Designing a minibinder against a DUF6915 protein

The target is a DUF6915 domain-containing protein, and the sequence used here may be just one domain of it: MSNSFYHAQSSARKWGGVPEDYIAIHEWIDASKAHFGDARHRALRHHTEGCWEAERVFGLTITVKKKRSGVEVRVPVREIAEQHVFEDLGYIPSLADWLRNMELKTWMGGKVKSTVSRADVLKGNSD

Its binding site is mostly helical and mixes acidic side chains with nonpolar patches. The binder is an 81-residue miniprotein that starts as: MTDAEKFIAIFRRGYERVLRNARSELDREHARRMLRVLAEAAERVRAMGGSDERAIKRFMGRLNRRRLDIYAELDRARAAQ

The two are predicted to dock like this:
Amino acid sequence: MSNSFYHAQSSARKWGGVPEDYIAIHEWIDASKAHFGDARHRALRHHTEGCWEAERVFGLTITVKKKRSGVEVRVPVREIAEQHVFEDLGYIPSLADWLRNMELKTWMGGKVKSTVSRADVLKGNSD
Amino acid sequence: MTDAEKFIAIFRRGYERVLRNARSELDREHARRMLRVLAEAAERVRAMGGSDERAIKRFMGRLNRRRLDIYAELDRARAAQ
Repeated sequence: MSNSFYHAQSSARKWGGVPEDYIAIHEWIDASKAHFGDARHRALRHHTEGCWEAERVFGLTITVKKKRSGVEVRVPVREIAEQHVFEDLGYIPSLADWLRNMELKTWMGGKVKSTVSRADVLKGNSD
Repeated sequence: MTDAEKFIAIFRRGYERVLRNARSELDREHARRMLRVLAEAAERVRAMGGSDERAIKRFMGRLNRRRLDIYAELDRARAAQ
């Protein structure tokens, strides 16, 4: 069973309706698996900024019909995405939180206008 | 109806909602593509008849990878716009 379906069931339990109401949102959040074969794929979308991106993809809300009452409610897409991230990680990191321990590489600084390479500059920190 | 068929049906209904509510032609095209893939998958799983659970499970894994590739293409298309 895919993680997306588990999350869709969880969404339906929290906000009502059926998993079908939620499944595409959760599949989108996990679609970063196309780029990585392990848990690192989550760095692409499992964060605050990814939850806001879900709003841009699916709209601010979706309308869900409550199963028992039949009442229609609008469910914030950001909150659906936040629950997904929380269920996977136990909290909702920022993108910066994911990057905090990323190894700094010289290419990240862009090109410099000198004959001294960025690698040489960084290695010069020996004292 | 097998569990795989039920699963595919849930995804098809989900993407029908996406298609109805899509706000750009790129998003509509994505939903249409997903629906075509899922309809094809439903036919394939039905044809298997539920007799070989391992074969169905492997097929569902390939379907999942195909759907992920479609999302990767969408990501690239959005970045290029």

The binder's first helix lies against target residues including F5, E20, D21 and E27, while its third helix meets the target's E27, W28, A31, K33, A34 and R45. All structures and effects on binding described here are computed estimates, with no experimental test behind them. Each round changes the parent, meaning the best binder so far, and is judged against it.

1. What happens with Y15->I and A72->K? Predicted affinity falls sharply, and the parent stays. Binder Y15 rests against the target's A24 and E27 and hydrogen bonds to E27, whereas A72 only grazes the target's A34 and H35. Isoleucine cannot make that hydrogen bond, a plausible cost, but the variant cannot be placed reliably and either change could be responsible.

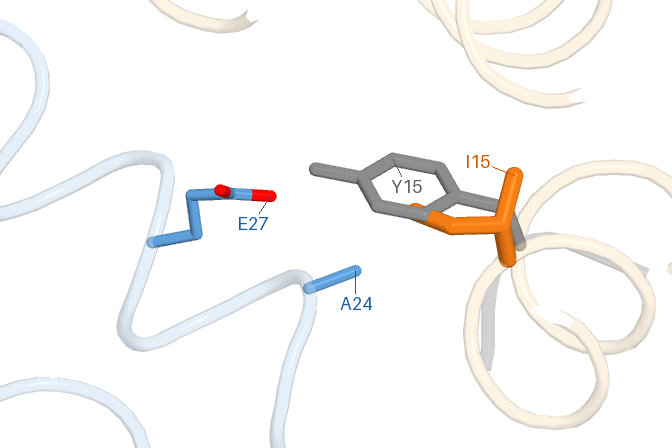
Y15->I is overlaid on the parent's pose near target A24 and E27, with the old side chain gray, the new one orange and target residues blue. In every panel, a dashed line is a polar contact in that particular model; the text follows the consensus of the predictions, so the two can differ.

2. How does the binder fare with G14->L and L68->V? The modelled interaction gets much weaker, so neither is kept. Binder G14 lies just within reach of target E20 and I23, and L68 sits against target A31, K33 and A34. Leucine may crowd the space that glycine leaves, or valine may fall short of its patch, though the variant's position is too uncertain to tell.

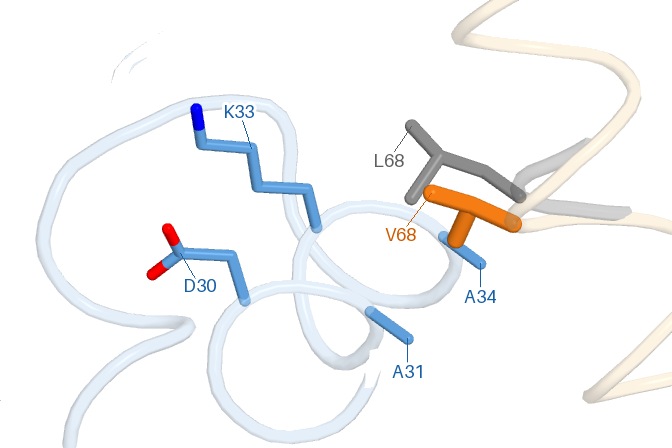
L68->V is laid onto the parent's pose beside target D30, A31, K33 and A34.

3. What do R13->K and Y71->F do together? Predicted affinity rises, and this variant becomes the parent. Binder K13 still leans on target E20 but lacks arginine's salt bridge. F71 covers the target's E27, W28 and A31 just as tyrosine does. Removing the hydroxyl may suit this partly nonpolar surface, although this round alone cannot separate the changes.

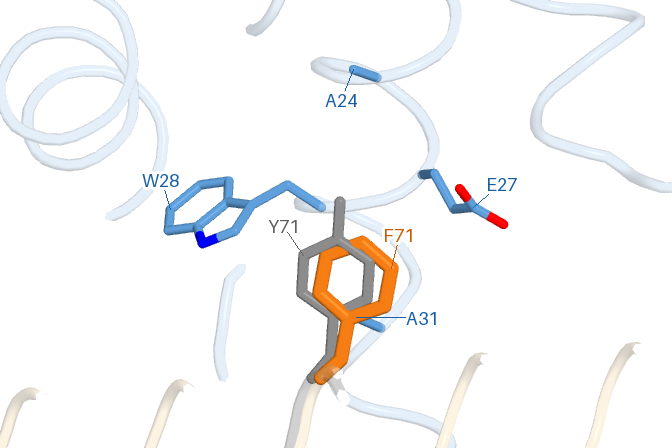
Y71->F is shown with target A24, E27, W28 and A31.

4. Where do I10->K and D75->S lead? To a far weaker modelled interaction, and both are dropped. In the parent, I10 presses against target F5 and E20, while D75 hydrogen bonds to target H35 and forms a salt bridge with target R45. No dependable pose emerges for the variant. A charge beside the F5 ring and the loss of the charge facing R45 are both possible causes.

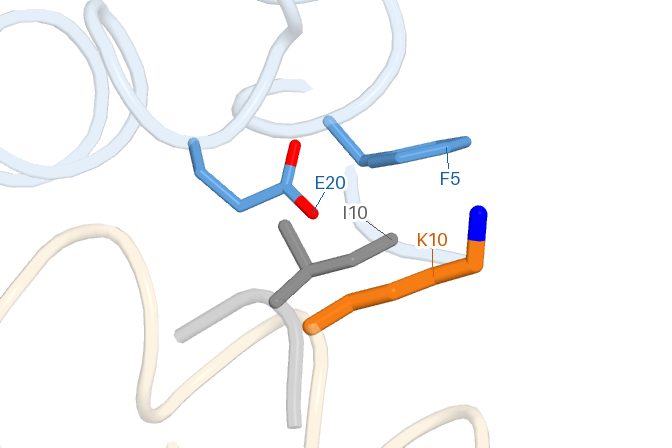
I10->K is superimposed on the parent's pose next to target F5 and E20.

5. What about F7->Y with I10->L? Predicted affinity falls, leaving the parent in place. Binder F7 contacts the target's M1 and F5, and I10 shares that F5 ring. The changes only add a hydroxyl and move a branch, yet the variant's placement becomes uncertain. This patch may be sensitive to polarity, shape or both.

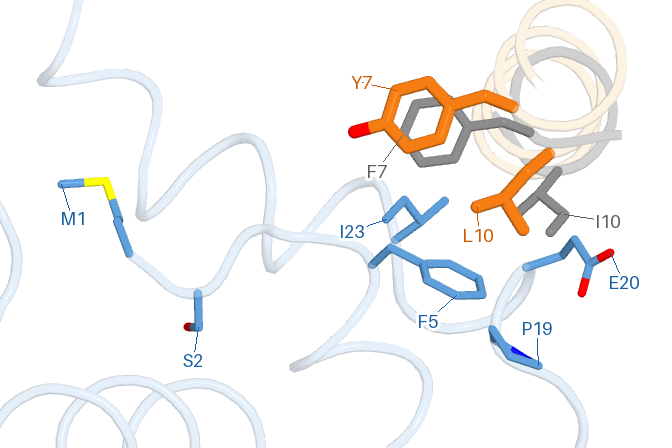
F7->Y and I10->L appear with target M1, S2, F5, P19, E20 and I23.

6. What is the effect of K13->R alone? Predicted affinity is about the same, and the parent keeps K13. Arginine stays against target E20 and restores the salt bridge, which apparently adds little. Since this variant differs from the start only by Y71->F, it also points to F71 as the source of the gain in round 3.

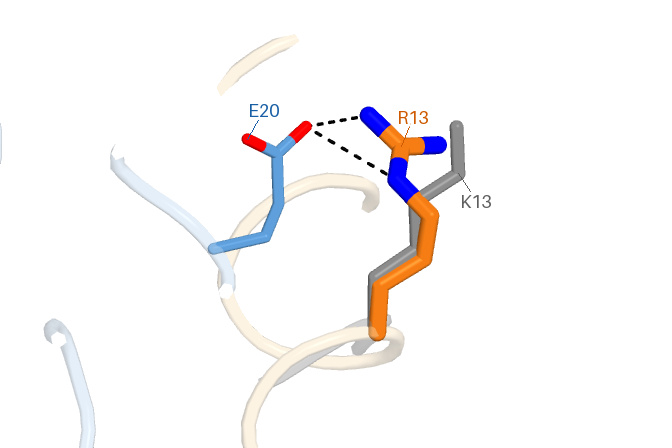
K13->R is shown beside target E20.

7. How does F11->K affect this parent? The modelled interaction gets much weaker, and the change is set aside. Binder F11 lies against target I23 and E27. Lysine could in principle pair with E27, but there is no trustworthy pose to show what it does. In this parent, losing the ring's packing seems to outweigh anything the charge offers.

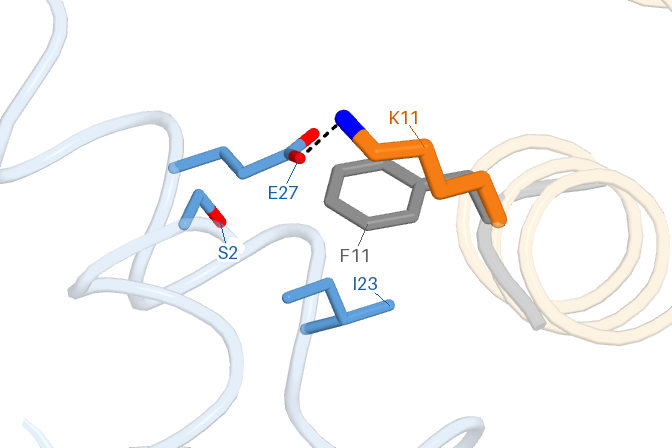
F11->K is drawn with target S2, I23 and E27.

8. What follows from R78->K? Predicted affinity falls, so arginine stays. Binder R78 brushes target W28 and V57, while lysine makes no lasting contact, and binder L68 also loses its hold on target A31. The charge is unchanged, which suggests that arginine's reach or broad, flat tip matters here.

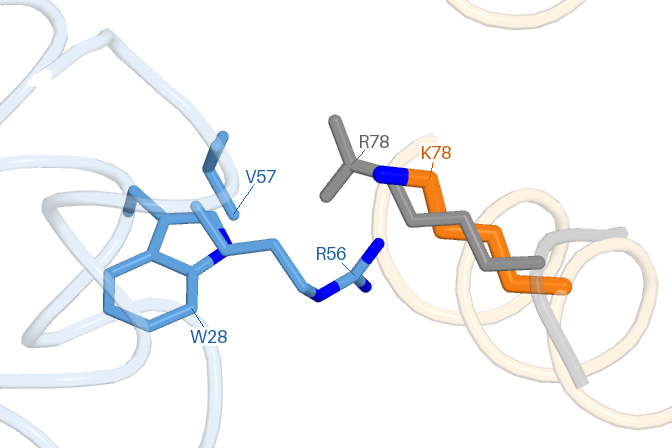
R78->K appears near target W28, R56 and V57.

9. What does L74->Y do? The modelled interaction gets much stronger, and Y74 is carried forward. Binder L74 has no consistent contact with the target, and tyrosine only skims target W28 and V57. Elsewhere, however, binder R78 gains a salt bridge with target E53. The larger ring may help position that arginine, one helical turn away, so part of the benefit could be indirect.

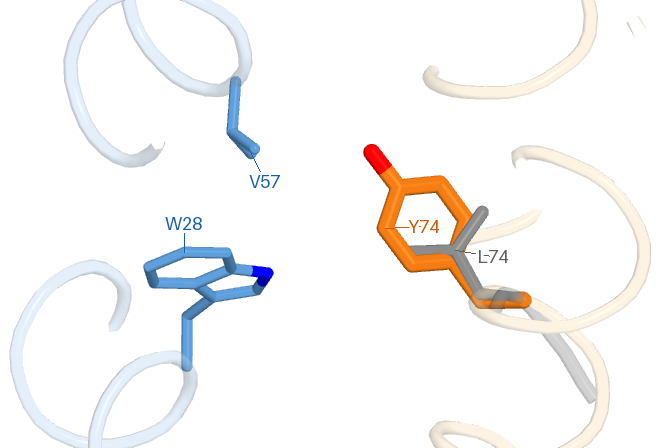
L74->Y is shown with target W28 and V57.

10. How do I10->L and V18->A fare? Predicted affinity falls, and neither is adopted. Binder L10 meets the same target residues as isoleucine: F5, E20 and I23. V18 lightly touches target A24 and F58, whereas alanine reaches only A24. Binder R23 also gains contact with target G59. These small shifts do not clearly explain the decline.

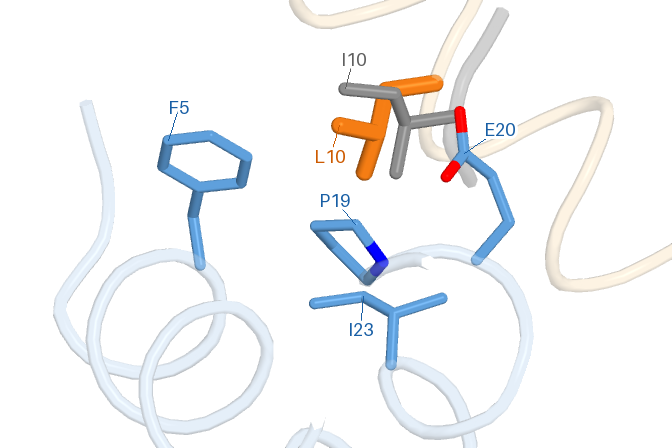
I10->L is drawn among target F5, P19, E20 and I23.

11. What comes of V18->W with A72->T? The modelled interaction gets weaker, and the parent stands. Both positions go from glancing contact to fuller packing, W18 against target A24, V57 and F58, and T72 against target H35. Meanwhile binder Y15 loses contact with A24, and binder D75 loses its hydrogen bond to H35. The larger side chains may be displacing useful neighbors.

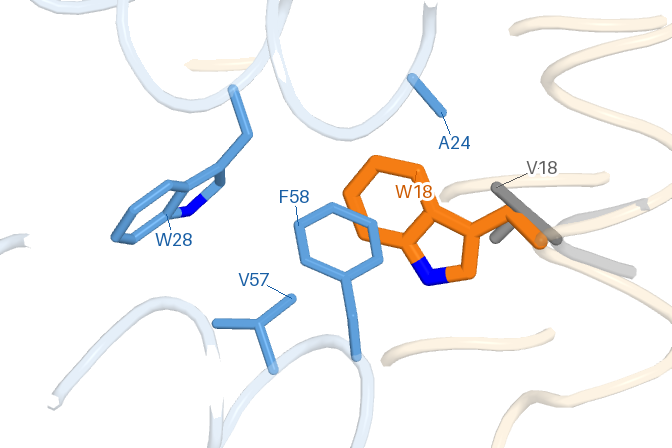
V18->W appears with target A24, W28, V57 and F58.

12. And L68->F together with D75->F? Predicted affinity falls steeply, so both are discarded. Binder F68 adds target A31 to leucine's contacts with K33 and A34. F75 lies against target W28, A31 and R45 but gives up aspartate's hydrogen bond to H35 and salt bridge with R45. Binder Y15 also slips off target A24. Extra nonpolar contact seems a poor substitute for those polar partners, though neither change is tested alone.

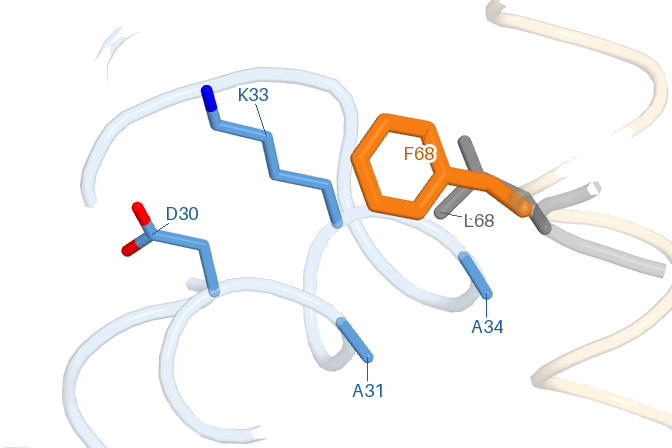
L68->F is shown beside target D30, A31, K33 and A34.

13. Does R65->M make a difference? The modelled interaction gets weaker, and R65 is retained. Neither side chain holds a steady contact with the target, so direct contacts do not explain this. In the variant, binder R78 comes close to the similarly charged target R56. That repulsion may contribute, as may having less positive charge near an acidic site.

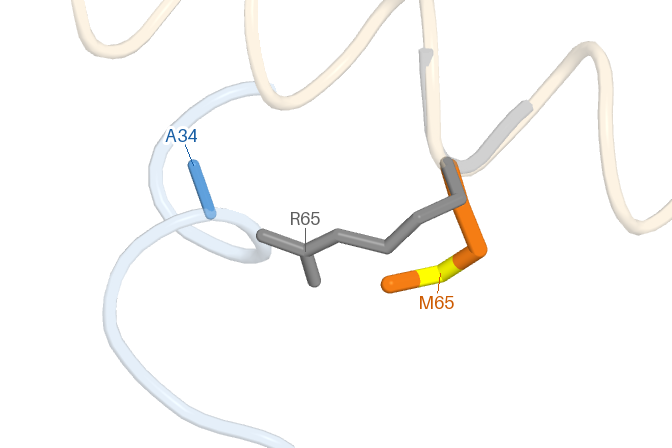
R65->M is drawn with target A34.

14. What results from F7->M and Y15->R? Predicted affinity falls, and the parent is unchanged. Binder F7 rests on target F5, while methionine finds no stable partner here. R15 forms a salt bridge with target E27, replacing tyrosine's hydrogen bond to E27 and its packing against A24. The new charge pair apparently does not make up for what the two positions lose.

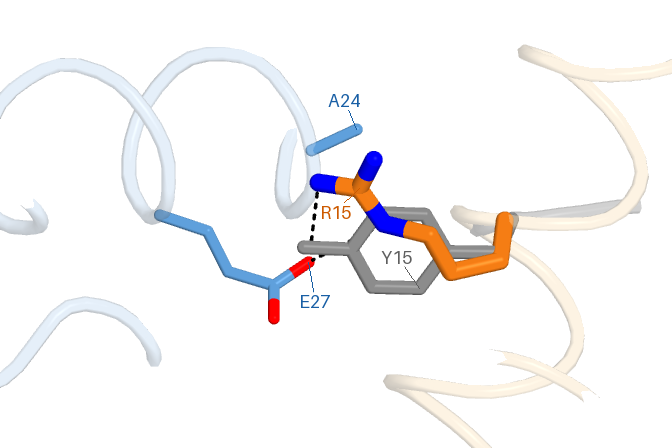
Y15->R appears next to target A24 and E27.

15. How does the parent respond to R17->N and R78->W? The modelled interaction gets far weaker, and both arginines stay. Binder R17 lies against target D21, forms a salt bridge with it and hydrogen bonds to the backbone of target T63. The shorter asparagine bonds only to the backbone of target E20. W78 leans on target R56 but forfeits the salt bridge with target E53. Losing these charge pairs is the likely cost, in unknown shares.

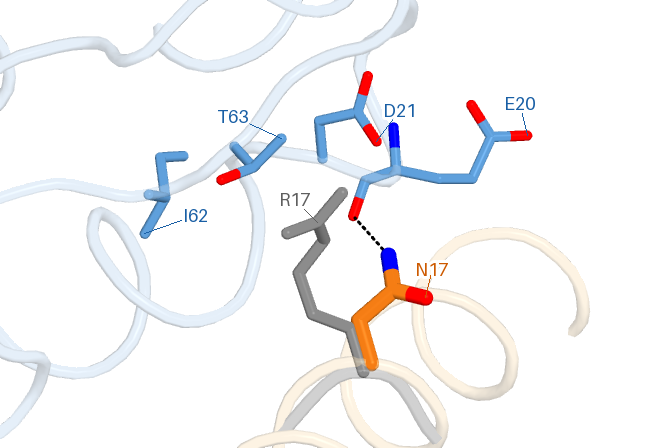
R17->N is shown with target E20, D21, I62 and T63.

16. What does F71->T bring? Predicted affinity falls, so F71 remains. The binder's ring spans target E27, W28 and A31, while threonine reaches only A31. Binder L68 loses contact with target A34 and D75 loses its hydrogen bond to target H35, although R67 gains packing against target E27. The ring probably helps seat the third helix as well as covering its own patch.

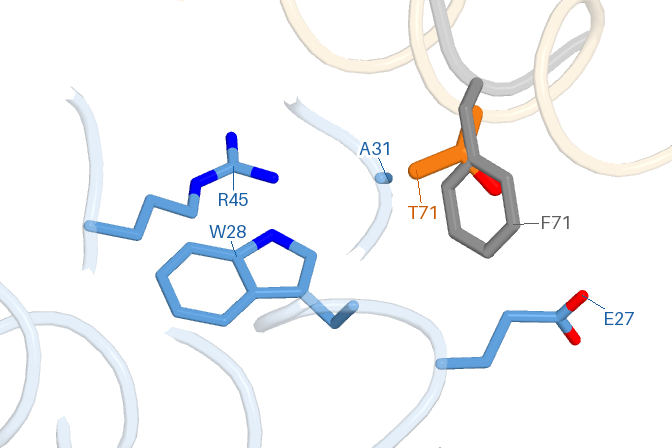
F71->T is drawn among target E27, W28, A31 and R45.

17. What happens when F7->M is paired with F11->K? Predicted affinity rises greatly, and the pair enters the parent. Binder M7 maintains the contact with target F5. K11 gives up phenylalanine's contact with target I23 but stays against target E27 and adds a salt bridge to it. The contrast with rounds 7 and 14 suggests that context matters. Flexible methionine may let lysine settle against E27, or binder Y74, absent in round 7, may steady the complex. Neither change can take the credit alone.

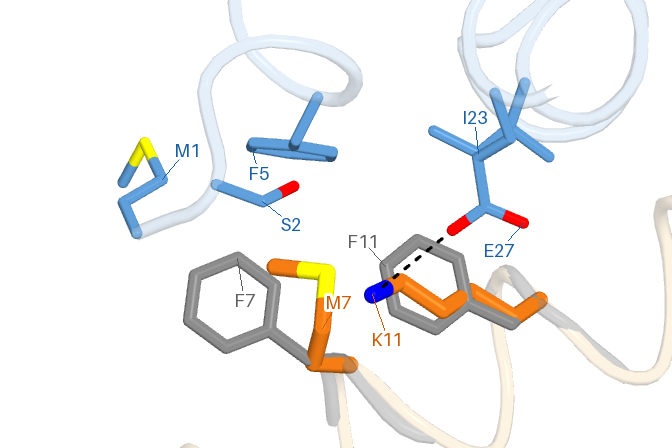
F7->M and F11->K appear with target M1, S2, F5, I23 and E27.

18. What is the outcome of Y15->I with R17->H? The modelled interaction gets much weaker, and the parent is kept. There, Y15 touches target A24 and hydrogen bonds to target E27, while R17 engages the target's D21 and T63 backbone. Isoleucine has no hydroxyl, and histidine is shorter than arginine and mostly uncharged. Those polar links are probably lost, but the variant's pose is too doubtful to confirm it.

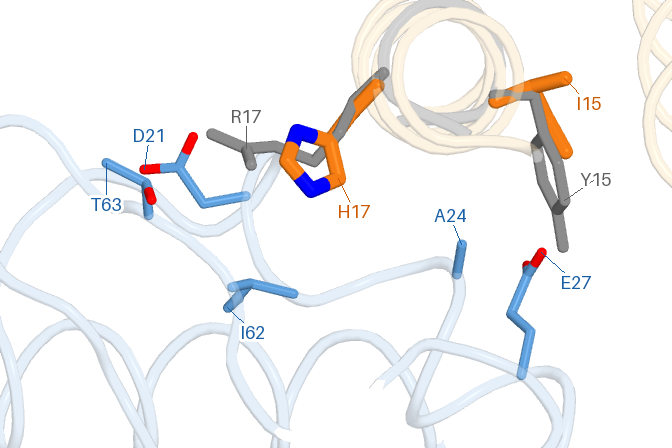
Y15->I and R17->H are overlaid on the parent's pose with target D21, A24, E27, I62 and T63.

The best design overall is the variant from round 17, with a confidently modelled interface and a predicted affinity far above that of the start. It carries F7->M, F11->K, R13->K, Y71->F and L74->Y: MTDAEKMIAIKRKGYERVLRNARSELDREHARRMLRVLAEAAERVRAMGGSDERAIKRFMGRLNRRRLDIFAEYDRARAAQ

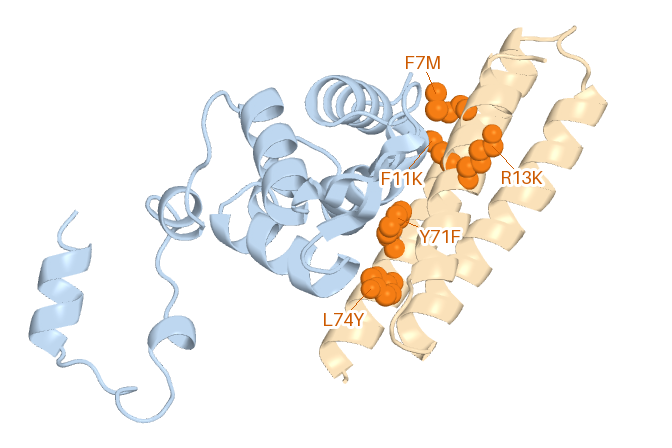
The final complex shows the target in pale blue and the binder in pale orange, with side chains that differ from the start as orange spheres.

What, then, does this target want from a binder? On the binder's first helix, the predictions favor nonpolar M7 and I10 against target F5, alongside partners for the target's acids: a long, positive R17 for D21, and K11 and the Y15 hydroxyl for E27. Lysine at position 11 is favored only in the design that also has M7 and Y74. Position 13 accepts lysine or arginine about equally.

On the binder's third helix, they favor phenylalanine at 71 over the target's E27, W28 and A31, and tyrosine at 74 near target W28 and V57. Around these, the best design keeps nonpolar L68 against the target's A31, K33 and A34, acidic D75 for target H35 and R45, and arginines at 67 and 78 for target E27 and E53, although R67 is never varied.

The predictions argue against shrinking F71, swapping R78 for lysine or replacing R65 with methionine. With less certainty, because the changes come in pairs, they also discourage replacing I10, Y15 or R17, adding bulk at binder positions 14, 18 and 72, and trading the salt bridges of D75 or R78 for aromatic packing. Added contact tends to be favored when it leaves the existing charge pairs and hydrogen bonds in place.